# Editing a minibinder against a PIN domain-containing protein

Target, a PIN domain-containing protein from Thiotrichaceae: MLLDSNILIYASKASPFQDKATEFLCNPEACISAITYLEVLGYHKLGTDEKAAIEAMISRIEMYPISNQIIQMATELRQQKSISLGDAIIAATALHYQQPIVTANVQDFKYLEGIQLINPLEK

Starting binder, 86 residues: NKIIKYLKKILKNKSEKERIKIFSKLMSDLAKYIRYLKKKGVSKEEVELVKKVFKYIKKILIALFGSKKVNKEFDFLEDLINIYLN

A model of the two together, with the target as the first chain:
Amino acid sequence: MLLDSNILIYASKASPFQDKATEFLCNPEACISAITYLEVLGYHKLGTDEKAAIEAMISRIEMYPISNQIIQMATELRQQKSISLGDAIIAATALHYQQPIVTANVQDFKYLEGIQLINPLEK
Amino acid sequence: NKIIKYLKKILKNKSEKERIKIFSKLMSDLAKYIRYLKKKGVSKEEVELVKKVFKYIKKILIALFGSKKVNKEFDFLEDLINIYLN
Repeated sequence: MLLDSNILIYASKASPFQDKATEFLCNPEACISAITYLEVLGYHKLGTDEKAAIEAMISRIEMYPISNQIIQMATELRQQKSISLGDAIIAATALHYQQPIVTANVQDFKYLEGIQLINPLEK
Repeated sequence: NKIIKYLKKILKNKSEKERIKIFSKLMSDLAKYIRYLKKKGVSKEEVELVKKVFKYIKKILIALFGSKKVNKEFDFLEDLINIYLN
């Protein structure tokens, strides 16, 4: 299952969603895109303890590269729909590796064909 | 021992998906406990006790779920103890 950046952020901060996000992070099948590394660890307002916790999380999760094939797939997706660069890369990665996307922003992905979604905030 | 044998029997009746879900929730509950201890504040002696207890829990979980996935996920928990309870 491919975790979006908000899952890592929720697991790193006190919030009502922290325990559930941590449950997804501790699933042995959890993976991320390399774009998620950039989105989360590239945030300039990240606190010292939060950064260290995220680094610990990422160090044990499989990270998929942004290959030329992923870029080509993401390009085609963006030609068909108005989606962000990050979301297009995540969607292309999920399609290529046949992984569901774990995201609370279901509407960003739900109209893309072949995408399976898991909303961590649903019971 | 007897407790481990009983727990193995219960887990044996679960599907692979259900065992993964149980494991993931146990890891999340342990992380929640570490965050609780950060909020509460703990002495240096209490941190050493927590590390000792977590080593015993790790051994039990290896017996139940196998060393590969437990070692991977427990590295994260050990990092959290050092980050939050330092």

The site combined two helical stretches of the target with a loop at N27, P28 and E29. One stretch presented the acidic D19 and E23 alongside Q18, T22 and C26. The other ran from the acidic D49 and E50, past the nonpolar A52, A53, A56 and M57, to R60. The binder lay mainly against the first stretch with its helix 2 and against the second with its helix 4.

Nothing was tested at the bench: all structures and effects on binding are a model's predictions. Each trial edited the template, meaning the best design so far, and was compared with it. Residues belong to the binder unless assigned to the target.

## Trial 1: S24A

With S24A applied, predicted binding went up. In helix 2, serine had rested against target E23 and N27, while alanine kept the N27 contact. The hydroxyl had made no hydrogen bond to the target, so removing it may have spared the cost of burying a polar group, and alanine also favors helices. The edit entered the template.

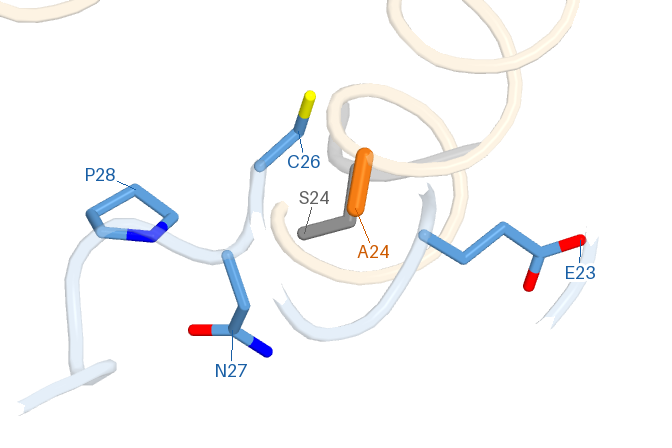
S24A near target E23, C26, N27 and P28, with the old side chain gray, the new one orange and target residues blue. The close-ups each come from a single predicted structure, whose polar contacts are dashed; a bond that most other predictions lack is treated as absent in the text.

## Trial 2: I20N+K32S

In a word, the prediction for I20N+K32S was better. I20 had only grazed the target loop, whereas N20 lay against target P28 and hydrogen-bonded to E29. Further along helix 2, S32 replaced lysine's salt bridge to target D19 with a hydrogen bond. Short polar side chains plausibly suited these acidic partners, though their contributions could not be separated. Both were kept.

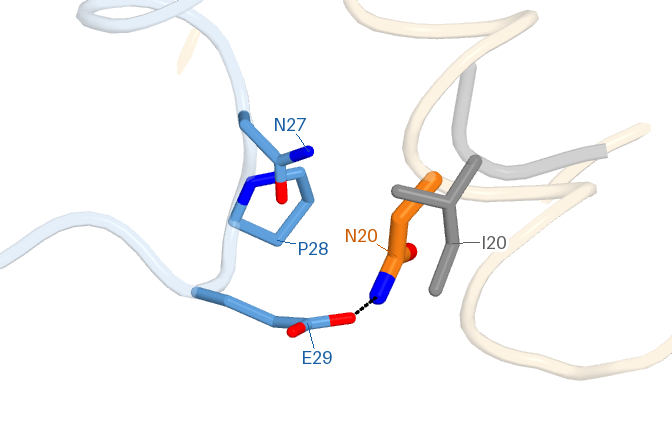
I20N beside target N27, P28 and E29.

## Trial 3: K21T+R35K

Consider K21T+R35K, which greatly worsened predicted binding. The model could no longer place the binder reliably. K21 had scarcely reached target N27, but R35 had contacted target Q18, formed a salt bridge with D19 and hydrogen-bonded to T22. Lysine retains the charge without arginine's broad hydrogen-bonding head, making R35K the likelier culprit. The template stood.

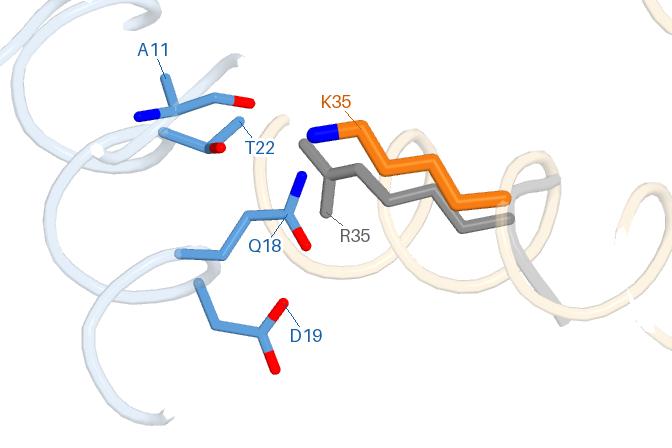
R35K overlaid on the earlier design's pose, with target A11, Q18, D19 and T22.

## Trial 4: K72R+E73A

K72R+E73A made the binder bind better in the model. R72 still lay against target R60, although lysine's hydrogen bond to that residue's backbone was absent here. A73 gave up glutamate's contact with target C26 and its salt bridge to R60. These losses in helix 4 did not explain the gain, but both edits were carried forward.

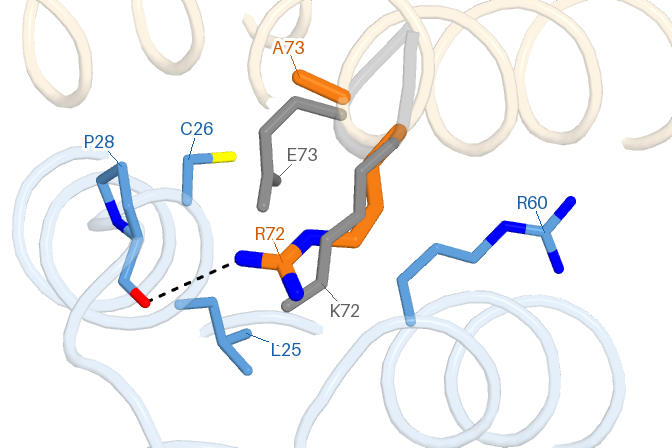
K72R+E73A near target L25, C26, P28 and R60.

## Trial 5: S28Q+K69I

When S28Q+K69I was applied, predicted binding went down. S28 had hydrogen-bonded to the backbone of target D19 while nestling against T22 and E23. Glutamine kept these neighbors and bonded to D19 in its own way, but S32 lost its bond to that residue, perhaps through crowding. I69 touched target P28 as lysine had. Neither edit was kept.

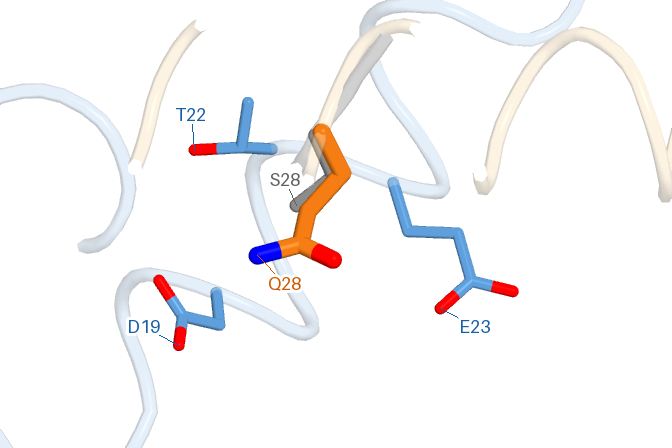
S28Q with target D19, T22 and E23.

## Trial 6: E16A+F76R

The modelled result of E16A+F76R was, in a word, worse. Position 16 made no lasting target contact either way. F76 had covered target C26, A56 and M57, whereas arginine bonded to the backbone of target L25 and M57 and lay against R60. A salt bridge appeared between D75 and target R60, but K38 and I83 lost target D49. Taking an aromatic ring off a nonpolar patch probably outweighed the new bonds, and the variant was dropped.

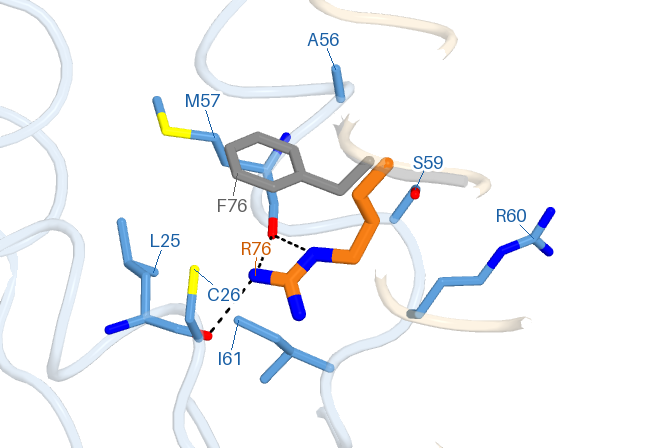
F76R among target L25, C26, A56, M57 and R60.

## Trial 7: R35N

Consider R35N, which sharply weakened predicted binding and left no dependable pose. Asparagine is short and neutral, so it presumably could not reproduce arginine's reach across target Q18, D19 and T22 or its salt bridge. This single edit established the importance of R35 in the model, and the template retained it.

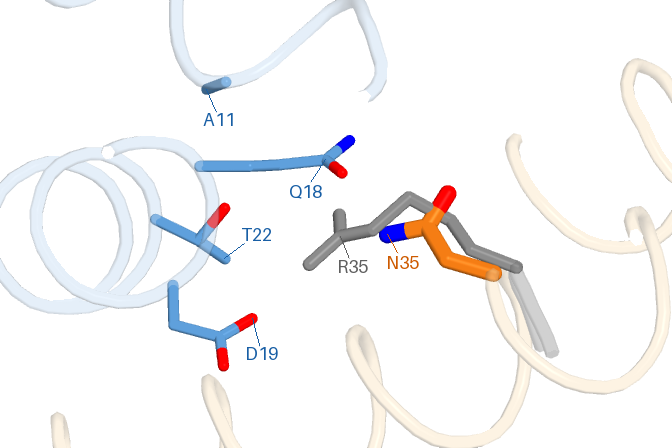
R35N superimposed on the earlier design's pose, with target A11, Q18, D19 and T22.

## Trial 8: K25F+R72E

K25F+R72E left the binder predicted to bind worse. F25 stayed against target E23, but without a positive charge to complement it. E72 hardly reached target R60, where arginine had lain closely, so opposite charges did not guarantee a salt bridge. Either change could have been responsible, and both were discarded.

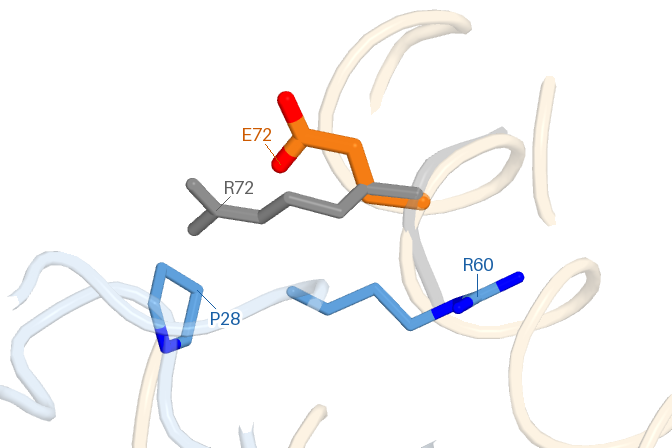
R72E near target P28 and R60.

## Trial 9: K17R

With K17R applied, predicted binding stayed about flat. Both side chains merely brushed target E29, suggesting that this helix 2 position was too peripheral for the exchange to matter. The template kept lysine.

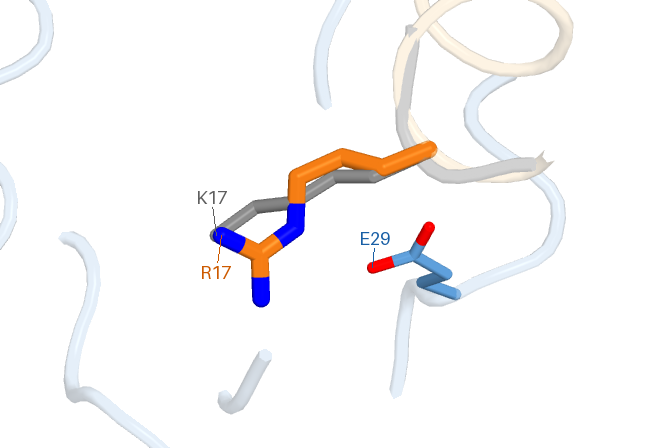
K17R near target E29.

## Trial 10: A24S+S28K+I62V

Summed up in a word, the prediction for A24S+S28K+I62V was worse. S24 touched target E23 and N27, as alanine did in this template, but reversed an earlier improvement. K28 lay across target D19, T22 and E23 without a salt bridge and forfeited serine's backbone hydrogen bond. Position 62, in helix 3, stayed off the interface. R35 gained a bond to the backbone of target A11, evidently too little to compensate, and nothing was kept.

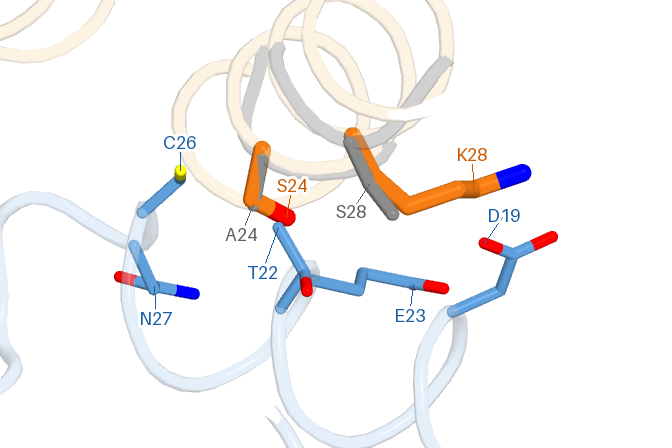
S28K and A24S with target D19, T22, E23, C26 and N27.

## Trial 11: K38Q

Consider K38Q, which left predicted binding much as it was. Lysine's salt bridge to target D49 disappeared, and glutamine found no stable partner. That ion pair evidently added little, perhaps because water competes well for charges at an interface's edge. The template was unchanged.

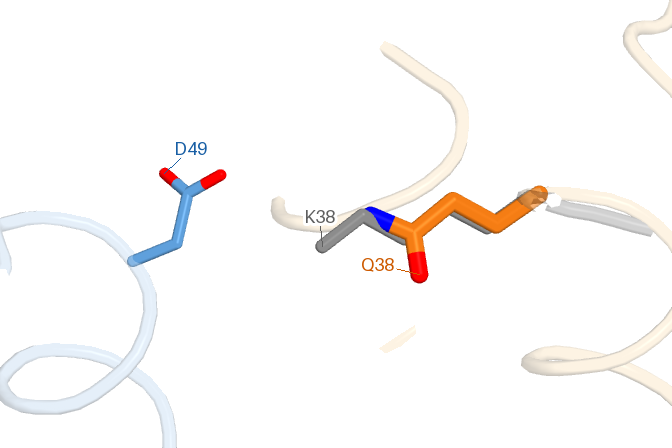
K38Q near target D49.

## Trial 12: A24S+K25E+D79E

A24S+K25E+D79E made the binder bind worse in the model. S24 again restored the hydroxyl beside target E23 and N27, and E25 brought a negative charge close to E23. In helix 4, E79 still touched target A56 but lacked the salt bridge that D79 had by now formed with R60. Each was a plausible cost, despite R35 again reaching the backbone of target A11. All were set aside.

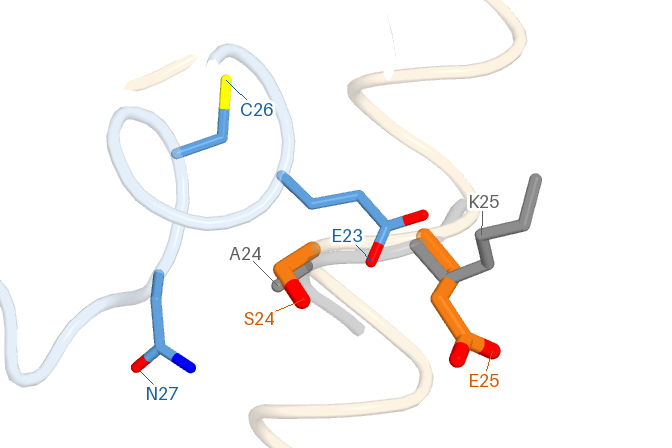
A24S and K25E beside target E23, C26 and N27.

## Trial 13: K25L+S32M+L80M

When K25L+S32M+L80M was applied, predicted binding fell steeply. L25 and M32 put nonpolar side chains against target E23 and D19, respectively, and serine's hydrogen bond was lost. M80 no longer held leucine's contact with target A53, and F76 slipped off target A56. Both the acidic and nonpolar regions seemed less well matched, so no single edit could be blamed. The template remained.

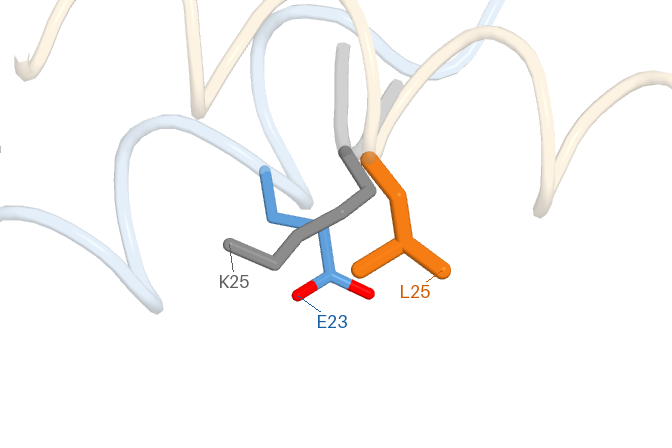
K25L against target E23.

## Trial 14: I3P+K38R+F76W

For I3P+K38R+F76W, the model's one-word verdict was better. Position 3, in helix 1, stayed clear of the target. R38 formed salt bridges with target D49 and E50, where lysine had reached only D49. W76 preserved phenylalanine's contacts with target C26, A56 and M57, extended to T22 and hydrogen-bonded to the backbone of A53. Tryptophan suits such a spot because it pairs a broad ring with an NH donor.

Elsewhere, A24 met target C26, D75 met target R60 and Y84 met target A53. Positions 38 and 76 offered plausible explanations, though neither edit was isolated. All three entered the template.

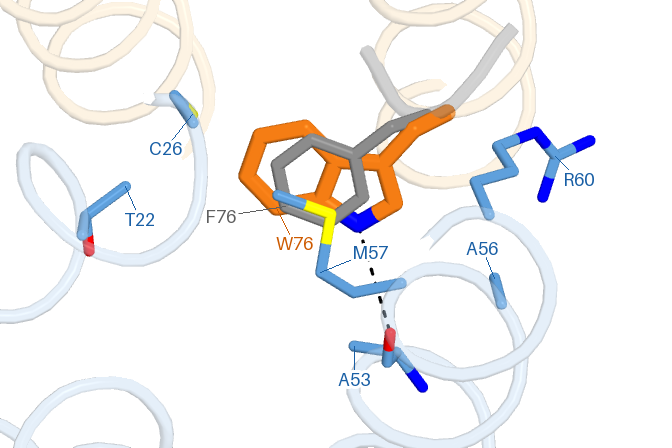
F76W among target T22, C26, A53, A56, M57 and R60.

## Trial 15: M27I+R35W+R72K

Consider M27I+R35W+R72K, which severely worsened predicted binding. No trustworthy pose emerged. M27 had rested on target C26, and R72 had lain against target R60, here also bonding to its backbone. Tryptophan could not supply R35's salt bridge to target D19, which fitted the earlier results at that position, although the other edits may have contributed. None was kept.

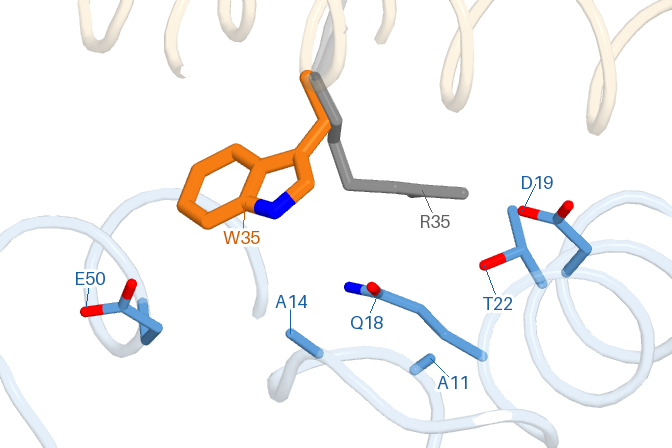
R35W laid onto the earlier design's pose, with target A11, Q18, D19, T22 and E50.

## Trial 16: N20K

N20K left the binder predicted to bind worse. Lysine kept the contact with target P28 and exchanged asparagine's hydrogen bond to E29 for a salt bridge. However, K69 lost target P28 and D75 lost target R60, suggesting that the longer side chain disturbed the seating of helix 4. N20 stayed.

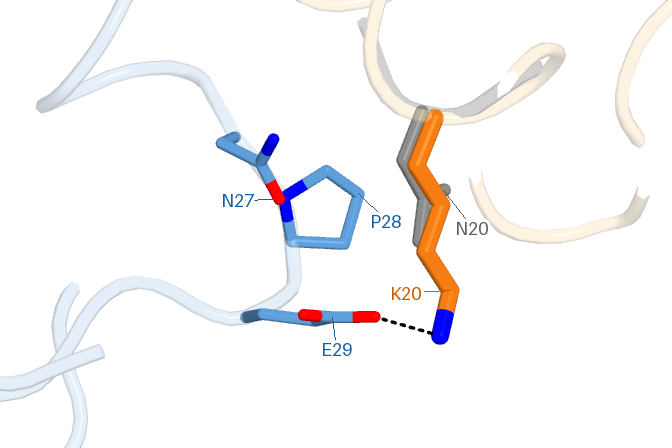
N20K beside target N27, P28 and E29.

## Trial 17: K25M+I83T

With K25M+I83T applied, predicted binding dropped drastically, and the binder's placement became uncertain. Methionine removed the positive charge beside target E23. Threonine offered a smaller, more polar surface where I83 had covered target D49 and A52. Either loss might have loosened the interface, and both edits were dropped.

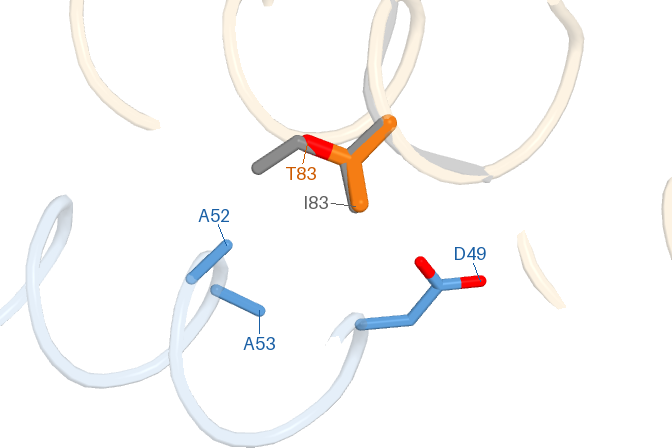
I83T overlaid on the earlier design's pose, with target D49, A52 and A53.

## Trial 18: F23A+A24L+W76V

In brief, the prediction for F23A+A24L+W76V was far worse, with no reliable pose. The edits removed the F23 ring from target P28, added bulk where A24 fitted against target E23, C26 and N27, and shrank the side chain that spanned both target helices. Lost packing and crowding probably combined, and the template was retained.

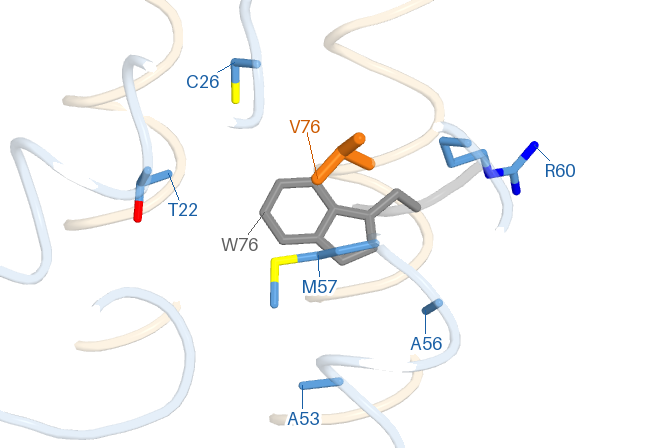
W76V with target T22, C26, A53, A56, M57 and R60.

## The final design

The best design came from trial 14. It carried I3P+I20N+S24A+K32S+K38R+K72R+E73A+F76W and was predicted to bind far better than the start, with a confidently modelled interface.

Final sequence: NKPIKYLKKILKNKSEKERNKIFAKLMSDLASYIRYLRKKGVSKEEVELVKKVFKYIKKILIALFGSKKVNRAFDWLEDLINIYLN

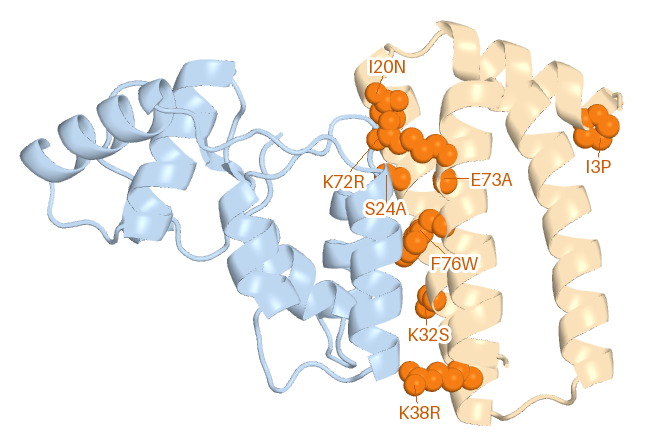
The final complex, with the target pale blue, the binder pale orange and side chains that differ from the start as orange spheres.

## What this target wants

The predictions favor an arginine at binder position 35, facing target D19, and a large aromatic at 76, covering target C26, A56 and M57. Every variant lacking R35 lost its reliable pose. Tryptophan occupied position 76 in the best design, while variants with arginine or valine there fared worse. Around this core, F23, M27, L80 and I83 supplied nonpolar packing.

Along helix 2, the predictions favor compact side chains: alanine at 24, asparagine at 20 for target E29, and serines at 28 and 32 for target D19. They also lean toward K25 beside target E23, R38 near target D49 and E50, and R72 and D79 at target R60. Apart from R35, A24 and N20, these preferences rest on combined edits.

The changes to avoid, according to the model, are replacing R35, lengthening the small residues of helix 2, reducing nonpolar coverage, and putting acidic or greasy side chains against the target's acids. A salt bridge alone was a poor guide: K38Q lost one with little predicted effect, while N20K gained one and was predicted to bind worse.